Interviewer: What surface of the KorC repressor protein from Halopseudomonas xinjiangensis does this nanobody cover?

Designer: Mostly loops, with a little helix: a stretch near the N-terminus and two tryptophans at the C-terminus. Every structure and outcome here comes from prediction, with no affinity measured.

Interviewer: The target is: MEIPPPYTPKQAYVPTVSLLPYDGGWQAPDREAVRAVLTKAKLDPRLASDFLGVSRKEVNRWTTGEGDVPFACWALLCWRAGVGFTEVWW

The starting nanobody, our first parent, is: EVQLVESGGGLVRAGGSLRLSCAASLRSSGIRILNAGWFRQDPGKEREFVAAIRMKSDRTSYPDSVKGRFTISKDNARNAVYLQMNNLKPEDTAVYYCAVKVYNKDRDPIPTYWGQGTQVTVSS

In silico complex, binder last:
Amino acid sequence: MEIPPPYTPKQAYVPTVSLLPYDGGWQAPDREAVRAVLTKAKLDPRLASDFLGVSRKEVNRWTTGEGDVPFACWALLCWRAGVGFTEVWW
Amino acid sequence: EVQLVESGGGLVRAGGSLRLSCAASLRSSGIRILNAGWFRQDPGKEREFVAAIRMKSDRTSYPDSVKGRFTISKDNARNAVYLQMNNLKPEDTAVYYCAVKVYNKDRDPIPTYWGQGTQVTVSS
């Protein structure tokens, strides 16, 4: 059994599984992680819709948990927020 | 959290085939196997990568030494991973280990679990 990493430095939690490559086991984050990344990126839903080229309604669906954020949108949000992705494991 | 049991090893003549199985027992809800792989090791040497499969995409990878001869596969319903080994050579003799990388939503690292190993011996 491997020892877990020493810490997660974020105030708001972004699950490691949401920072994997799409084919490496990526899972869309929950609404709390979406909200945390938006806050870190300094985006409200309107600014996020402009940044991503999607409707504000769609962004609001992610922040309320009514829909999963697509991988590409999530990757761009993480890039804007300075949240790095994890390398593929094997 | 995860127990792995390999089976299917044994003694086979060069040119023969064996199929290894790795059965995973998941002890908690919310556990997902993300990646699975097979490794092999001779005594006194470092463990060598043999095959891997990404459970979501079915993308596989192999080193040149086994490519075209070995095939990794999975059965999601049985939580099992397999290694089909064809055209076996004496240099394939080793203890074979399966390994999985596991996500558990209640514990957010992605640990690796290893099986106990199964011996494969290829005679000339």
């Amino acid at each position: 059994m491997e020892i877990p990493p020493p810490y997660t430095p974020k105030q708001a939690y972004v699950p490691t599984v949401s920072l994997l490559p799409y084919d490496g086991g990526w899972q869309a984050p929950d609404r709390e992680a979406v909200r945390a990344v938006l806050t870190k990126a300094k985006l409200d839903p309107r600014l996020a819709s402009d940044f991503l080229g999607v409707s504000r309604k769609e962004v609001n669906r992610w922040t309320t948990g009514e829909g999963d954020v697509p991988f590409a949108c999530w990757a761009l949000l993480c890039w804007r927020a300075g949240v790095g992705f994890t390398e593929v494991w094997w | 959290e995860v127990q792995l049991v390999e089976s299917g090893g044994g003694l086979v003549r060069a040119g023969g085939s064996l199929r290894l199985s790795c059965a995973a027992s998941l002890r908690s809800s919310g556990i997902r196997i993300l990646n699975a792989g097979w490794f092999r090791q001779d005594p006194g040497k470092e463990r060598e990568f043999v095959a891997a499969i990404r459970m979501k995409s079915d993308r596989t990878s192999y080193p040149d030494s086994v490519k075209g001869r070995f095939t990794i596969s999975k059965d999601n319903a049985r939580n099992a991973v397999y290694l089909q080994m064809n055209n076996l050579k004496p240099e394939d003799t080793a203890v074979y280990y399966c390994a999985v990388k596991v996500y558990n939503k209640d514990r957010d690292p992605i640990p690796t679990y290893w099986g106990q190993g199964t011996q494969v011996t290829v005679s000339s």

Numbering is sequential along each chain. What about lysine in place of Arg32, valine in place of Asn35 and leucine in place of Ala36, in the binder's CDR1?

Designer: Arg32 hydrogen-bonds to the backbone of the target's Gly25, Asn35 rests on its Trp89 and Trp90, and Ala36 grazes Trp90. Predicted affinity holds steady, so the parent stays. Lysine loses the hydrogen bond, suggesting it is dispensable, while valine keeps both tryptophan contacts.

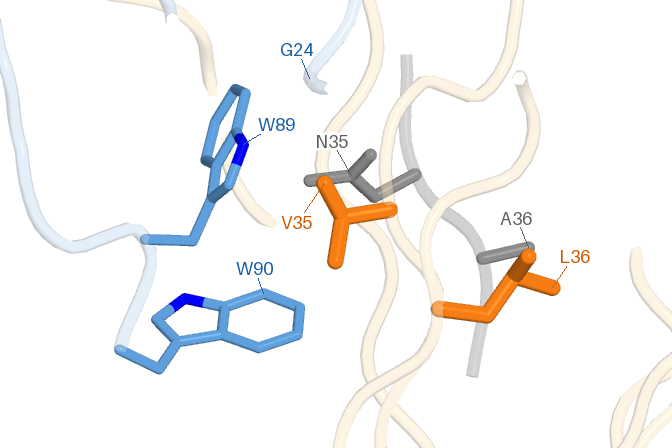
Valine in place of Asn35 and leucine in place of Ala36 near Trp89 and Trp90, with old side chains gray, new ones orange and target residues blue. The close-ups each come from a single predicted structure, whose polar contacts are dashed; the discussion ignores those that don't recur across predictions.

Interviewer: And arginine in place of Ala52, asparagine in place of Val100 and phenylalanine in place of Ile110?

Designer: The first two brush the target's Trp90; Ile110, in CDR3, lies against its Thr16 and Leu20. Computed binding goes down, with no reliable pose. Crowding is possible, but no single replacement can be blamed.

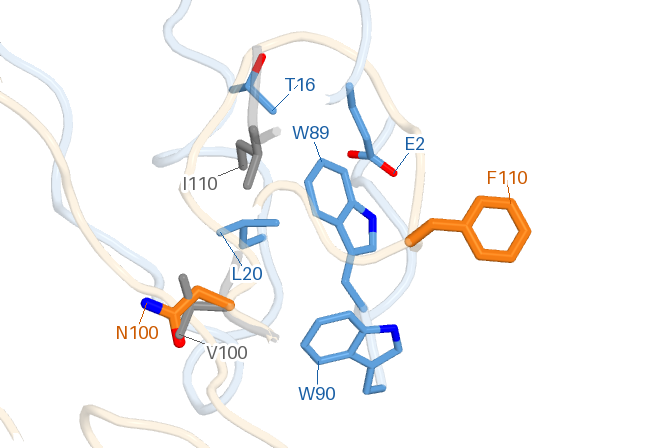
Phenylalanine in place of Ile110 and asparagine in place of Val100, with target Thr16, Leu20 and Trp90.

Interviewer: What does tyrosine in place of Arg107 do?

Designer: That CDR3 arginine has no stable contact. Predicted affinity is about level, and the parent stands. The binder shifts and tyrosine meets the target's Tyr7, but framework Phe39 leaves the target's Trp90, so gains may cancel losses.

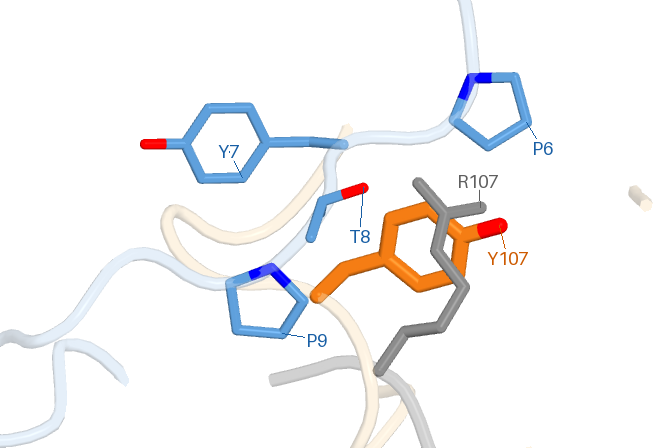
Tyrosine in place of Arg107, with target Tyr7 and Pro9.

Interviewer: Take alanine in place of Leu34, arginine in place of Ile110 and serine in place of Pro111.

Designer: Leu34 skims the target's Leu20, Gly24 and Gly25, Ile110 covers Thr16 and Leu20, and Pro111 has no settled partner. Predicted affinity falls, and the mutant's placement is uncertain. A charge beside the nonpolar Leu20 may contribute.

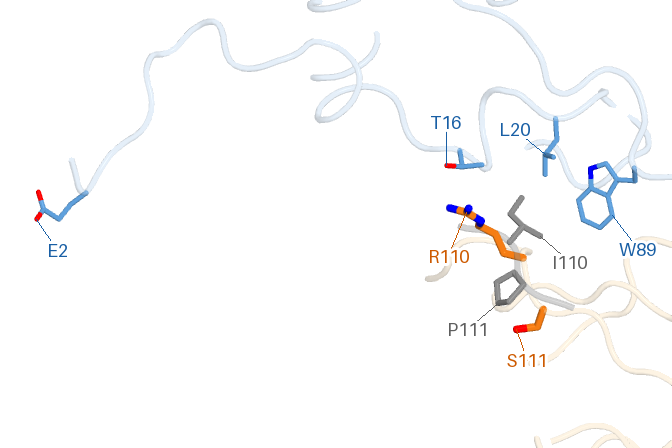
Arginine in place of Ile110 and serine in place of Pro111, with target Thr16 and Leu20.

Interviewer: How about lysine in place of Arg54, threonine in place of Asp108 and tryptophan in place of Tyr113?

Designer: Arg54, in CDR2, forms a salt bridge with the target's Asp23. Asp108 hydrogen-bonds to its Tyr13 and Thr16, while Tyr113 has no regular contact. Down goes computed binding, without a dependable pose. Disturbing Asp108's hydrogen bonds is one plausible cause.

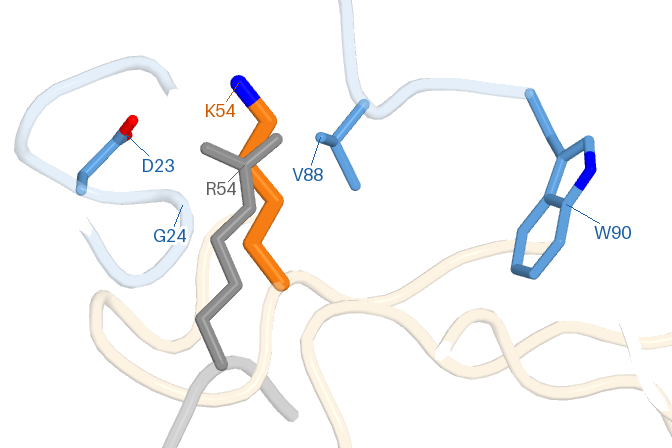
Lysine in place of Arg54, with target Asp23 and Trp90.

Interviewer: And glutamate in place of Pro109?

Designer: This proline makes no lasting contact. Predicted affinity rises, and the mutant becomes the parent. Glutamate finds no partner either, but its neighbor Asp108 gains a backbone hydrogen bond to the target's Thr16, and the binder's Leu34 settles onto Leu20. Removing proline's constraint may let the loop fit better.

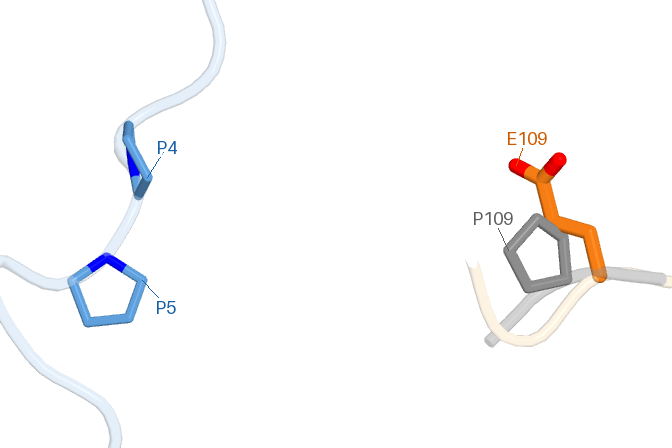
Glutamate in place of Pro109, with target Pro4 and Pro5.

Interviewer: What of tyrosine in place of Ala99, methionine in place of Lys101 and serine in place of Ile110?

Designer: Ala99 sits against the target's Trp90, Lys101 against Val88 and Trp90, and Ile110 against Thr16, Leu20 and Val88. Computed binding goes down sharply, leaving no trustworthy pose. Tyrosine may crowd Trp90, and serine offers little nonpolar surface.

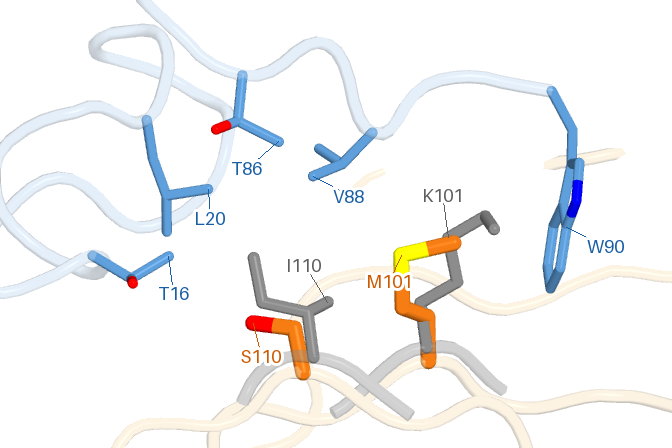
Methionine in place of Lys101 and serine in place of Ile110, with target Leu20, Val88 and Trp90.

Interviewer: Consider methionine in place of Arg32, proline in place of Asn35 and leucine in place of Arg54.

Designer: Arg32 contacts the target's Gly25 and Gln27. Asn35 bonds to Val88's backbone and touches both tryptophans; Arg54 pairs with Asp23 and touches Trp89. Computed binding goes up, giving a new parent. Methionine makes only light contact, but proline packs against Val88 and Trp90, and leucine against Asp23, Val88 and Trp89. The binder's Ala52 and Ser61 also reach Trp89. Together, the nonpolar contacts seem to outweigh the lost polar bonds.

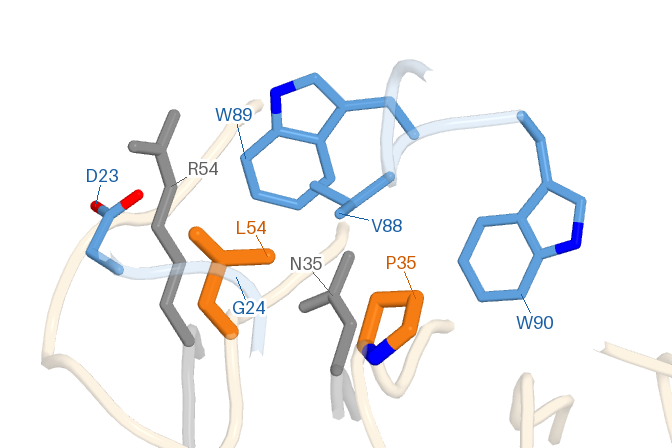
Leucine in place of Arg54 and proline in place of Asn35, with target Asp23, Val88, Trp89 and Trp90.

Interviewer: And lysine in place of Gly37, lysine in place of Arg59 and tyrosine in place of Thr112?

Designer: Gly37 grazes the target's Trp90, Arg59 makes a salt bridge to Asp23, and Thr112 leans on Trp90. Predicted affinity falls. The binder moves, none of the new residues holds a contact, and its Pro35 and Phe39 leave Trp90. Added bulk may be displacing that ring.

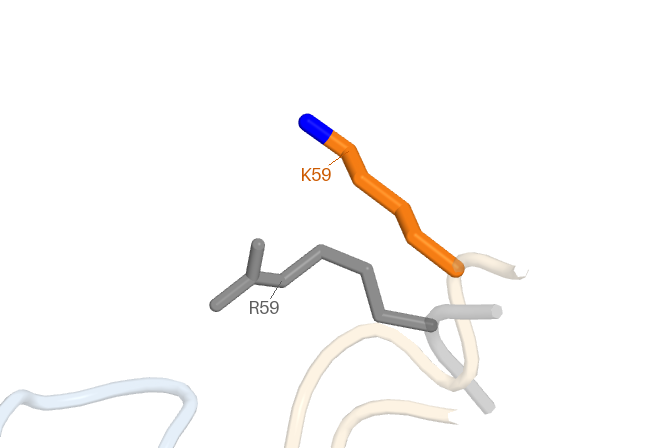
Lysine in place of Arg59, with no target residue near enough to draw.

Interviewer: What happens with leucine in place of Met32, asparagine in place of Leu34 and methionine in place of Leu54?

Designer: Met32 lightly touches the target's Val17, Gly25 and Gln27; Leu34 covers Leu20, and Leu54 meets Asp23, Val88 and Trp89. This mutant's computed binding goes down. Methionine keeps Leu54's partners, while asparagine trades Leu20 for hydrogen bonds to the backbone of Asp23 and Gly24. Those may not repay the lost nonpolar contact.

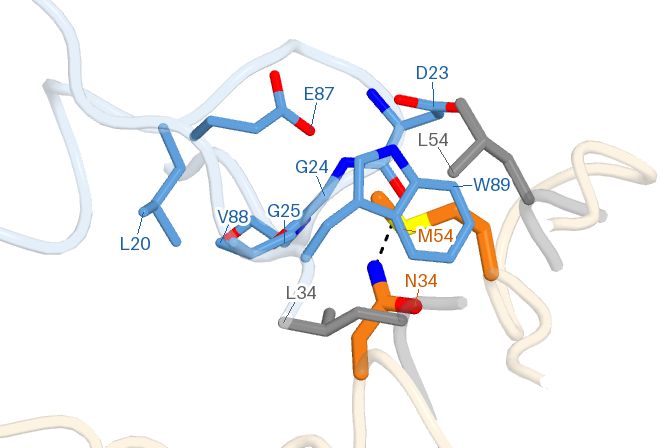
Methionine in place of Leu54 and asparagine in place of Leu34, with target Leu20, Asp23, Gly24 and Trp89.

Interviewer: And aspartate in place of Thr112?

Designer: Thr112 rests on the target's Trp90. Predicted affinity falls steeply, and no convincing pose emerges. A negative charge probably sits poorly against that aromatic ring.

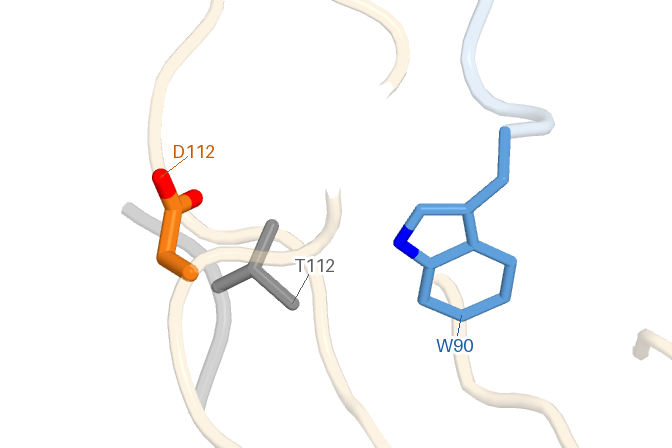
Aspartate in place of Thr112, with target Trp90.

Interviewer: How about glycine in place of Ala52, tryptophan in place of Ala99 and glutamate in place of Asp108?

Designer: Ala52 touches both target tryptophans, Ala99 touches Trp90, and Asp108 lies along Pro15 while hydrogen-bonding to Thr16. There is a large fall in predicted affinity, and the pose is unresolved. Tryptophan may not fit, or glutamate may overreach Thr16.

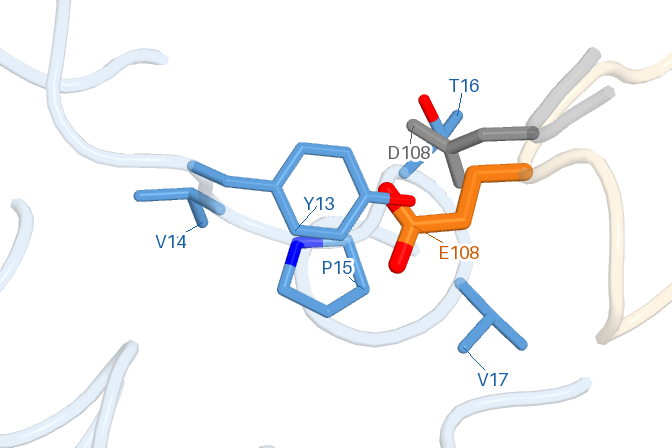
Glutamate in place of Asp108, with target Pro15 and Thr16.

Interviewer: Take leucine in place of Ala36, tyrosine in place of Asp106 and tyrosine in place of Arg107.

Designer: Ala36 just reaches the target's Trp90; the others have no consistent partner. Predicted affinity rises, so these replacements carry forward. Leucine makes no stable contact, and the tyrosines only brush the target's Tyr7, Pro9 and Lys10. The benefit may be indirect, since the binder's Pro35 gains Trp89 and its Phe49 regains Trp90.

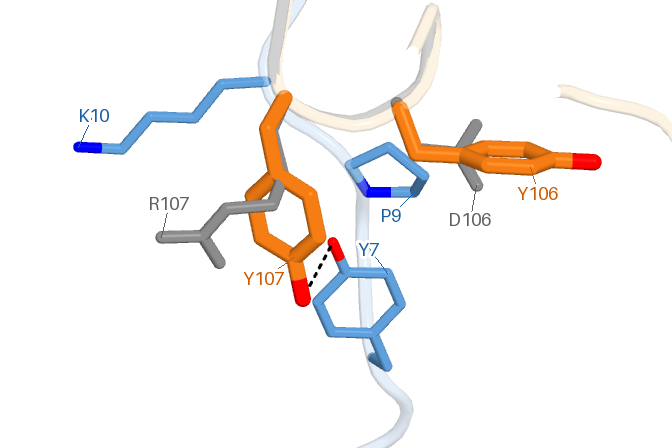
Tyrosines in place of Asp106 and Arg107, with target Tyr7, Pro9 and Lys10.

Interviewer: And glutamine in place of Ala52, leucine in place of Tyr106 and serine in place of Ile110?

Designer: Ala52 abuts the target's Trp89, Tyr106 skims Tyr7 and Pro9, and Ile110 covers Thr16 and Leu20. Computed binding goes far down. Glutamine bonds to Trp89's backbone, but the binder shifts, its Leu54 and Ser61 leave Trp89, and the new serine misses Leu20. Lost packing likely outweighs the added bond.

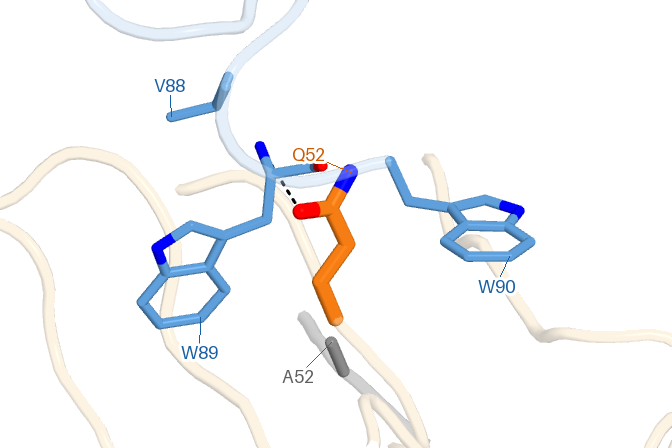
Glutamine in place of Ala52, with target Trp89 and Trp90.

Interviewer: What about isoleucine in place of Lys101?

Designer: Lys101 hydrogen-bonds to the backbone of the target's Trp89 and lies against Trp90. Predicted affinity falls a long way, with no credible pose. Isoleucine's shorter, branched side chain cannot make that bond and may fit the ring poorly.

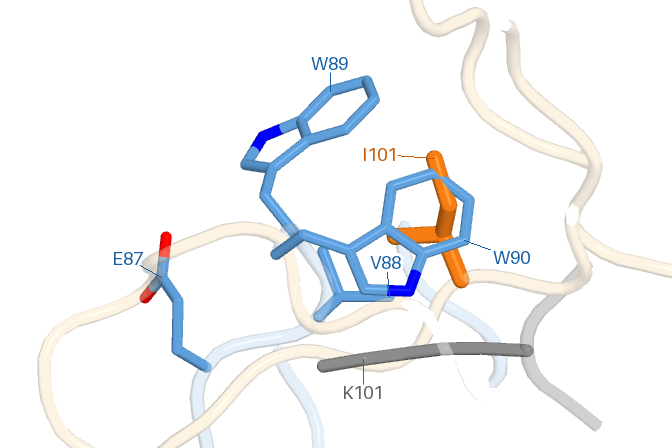
Isoleucine in place of Lys101, with target Trp89 and Trp90.

Interviewer: And tyrosine in place of Ser57, serine in place of Thr60 and asparagine in place of Tyr106?

Designer: Ser57 bonds to the backbone of the target's Asp23, Thr60 grazes Trp89, and Tyr106 brushes Tyr7 and Pro9. Computed binding goes down heavily. Tyrosine touches Asp23 without the bond, and the other two lose contact. The pose shifts, taking framework Phe39 and Phe49 off Trp90, which may explain the loss.

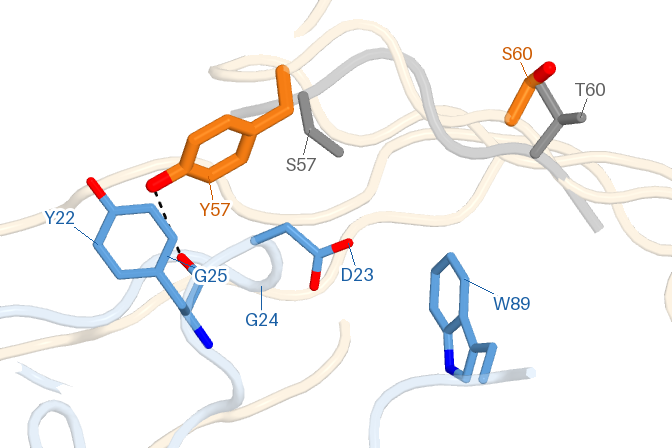
Tyrosine in place of Ser57 and serine in place of Thr60, with target Asp23 and Trp89.

Interviewer: What of asparagine in place of Pro35, aspartate in place of Tyr106 and arginine in place of Tyr107?

Designer: Pro35 meets the target's Val88 and both tryptophans, while the tyrosines skim Tyr7, Pro9 and Lys10. Predicted affinity is essentially unchanged, so the parent remains. Asparagine bonds to Val88's backbone and keeps Trp90; the other two have no stable partner. None of the three displaced residues appears essential.

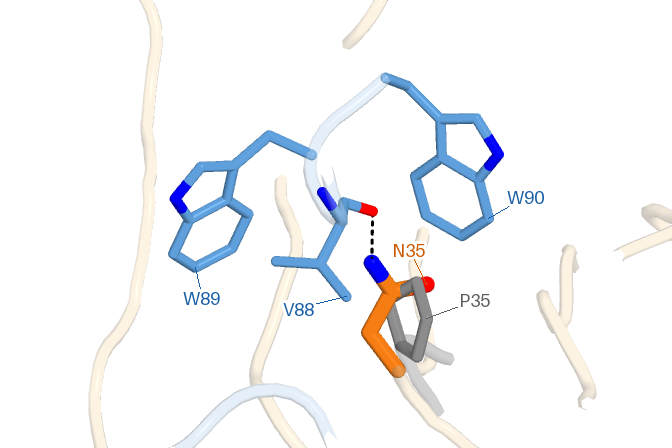
Asparagine in place of Pro35, with target Val88, Trp89 and Trp90.

Interviewer: Which design comes out best?

Designer: The one carrying Met32, Pro35, Leu36, Leu54, Tyr106, Tyr107 and Glu109. Its predicted affinity is far above the starting nanobody's, with a confidently modelled interface: EVQLVESGGGLVRAGGSLRLSCAASLRSSGIMILPLGWFRQDPGKEREFVAAILMKSDRTSYPDSVKGRFTISKDNARNAVYLQMNNLKPEDTAVYYCAVKVYNKYYDEIPTYWGQGTQVTVSS

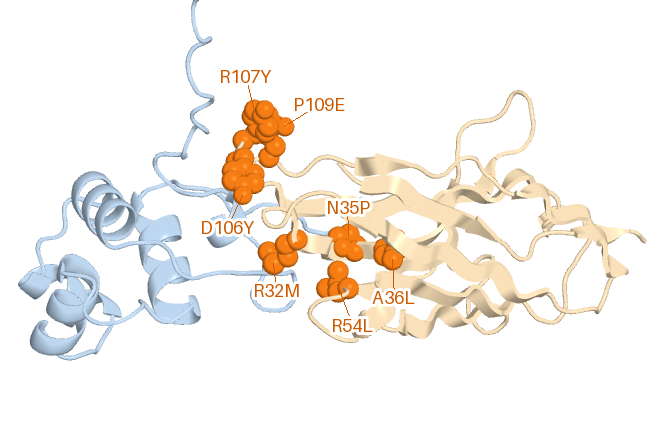
The final complex, target pale blue and binder pale orange, with side chains that differ from the start as orange spheres.

Interviewer: So what does this target want?

Designer: The predictions favor enclosing its Trp89 and Trp90 with the binder's aromatic Phe39 and Phe49, small Ala52 and Ala99, and nonpolar Leu54. Lys101 and Thr112 add packing and hydrogen bonds, and replacing either alone, with isoleucine and aspartate respectively, sharply lowers computed binding.

Evidence elsewhere comes from combined replacements. The target's Leu20 appears to suit nonpolar Leu34 and Ile110, its Thr16 the short, polar Asp108, and its Asp23 a small hydrogen-bond donor in Ser57 and a positive charge in Arg59. Binder positions 32, 35, 106 and 107 look more tolerant. The predictions argue against extra bulk at 37, 52, 99 or 112, negative charge beside Trp90, and polar side chains facing Leu20.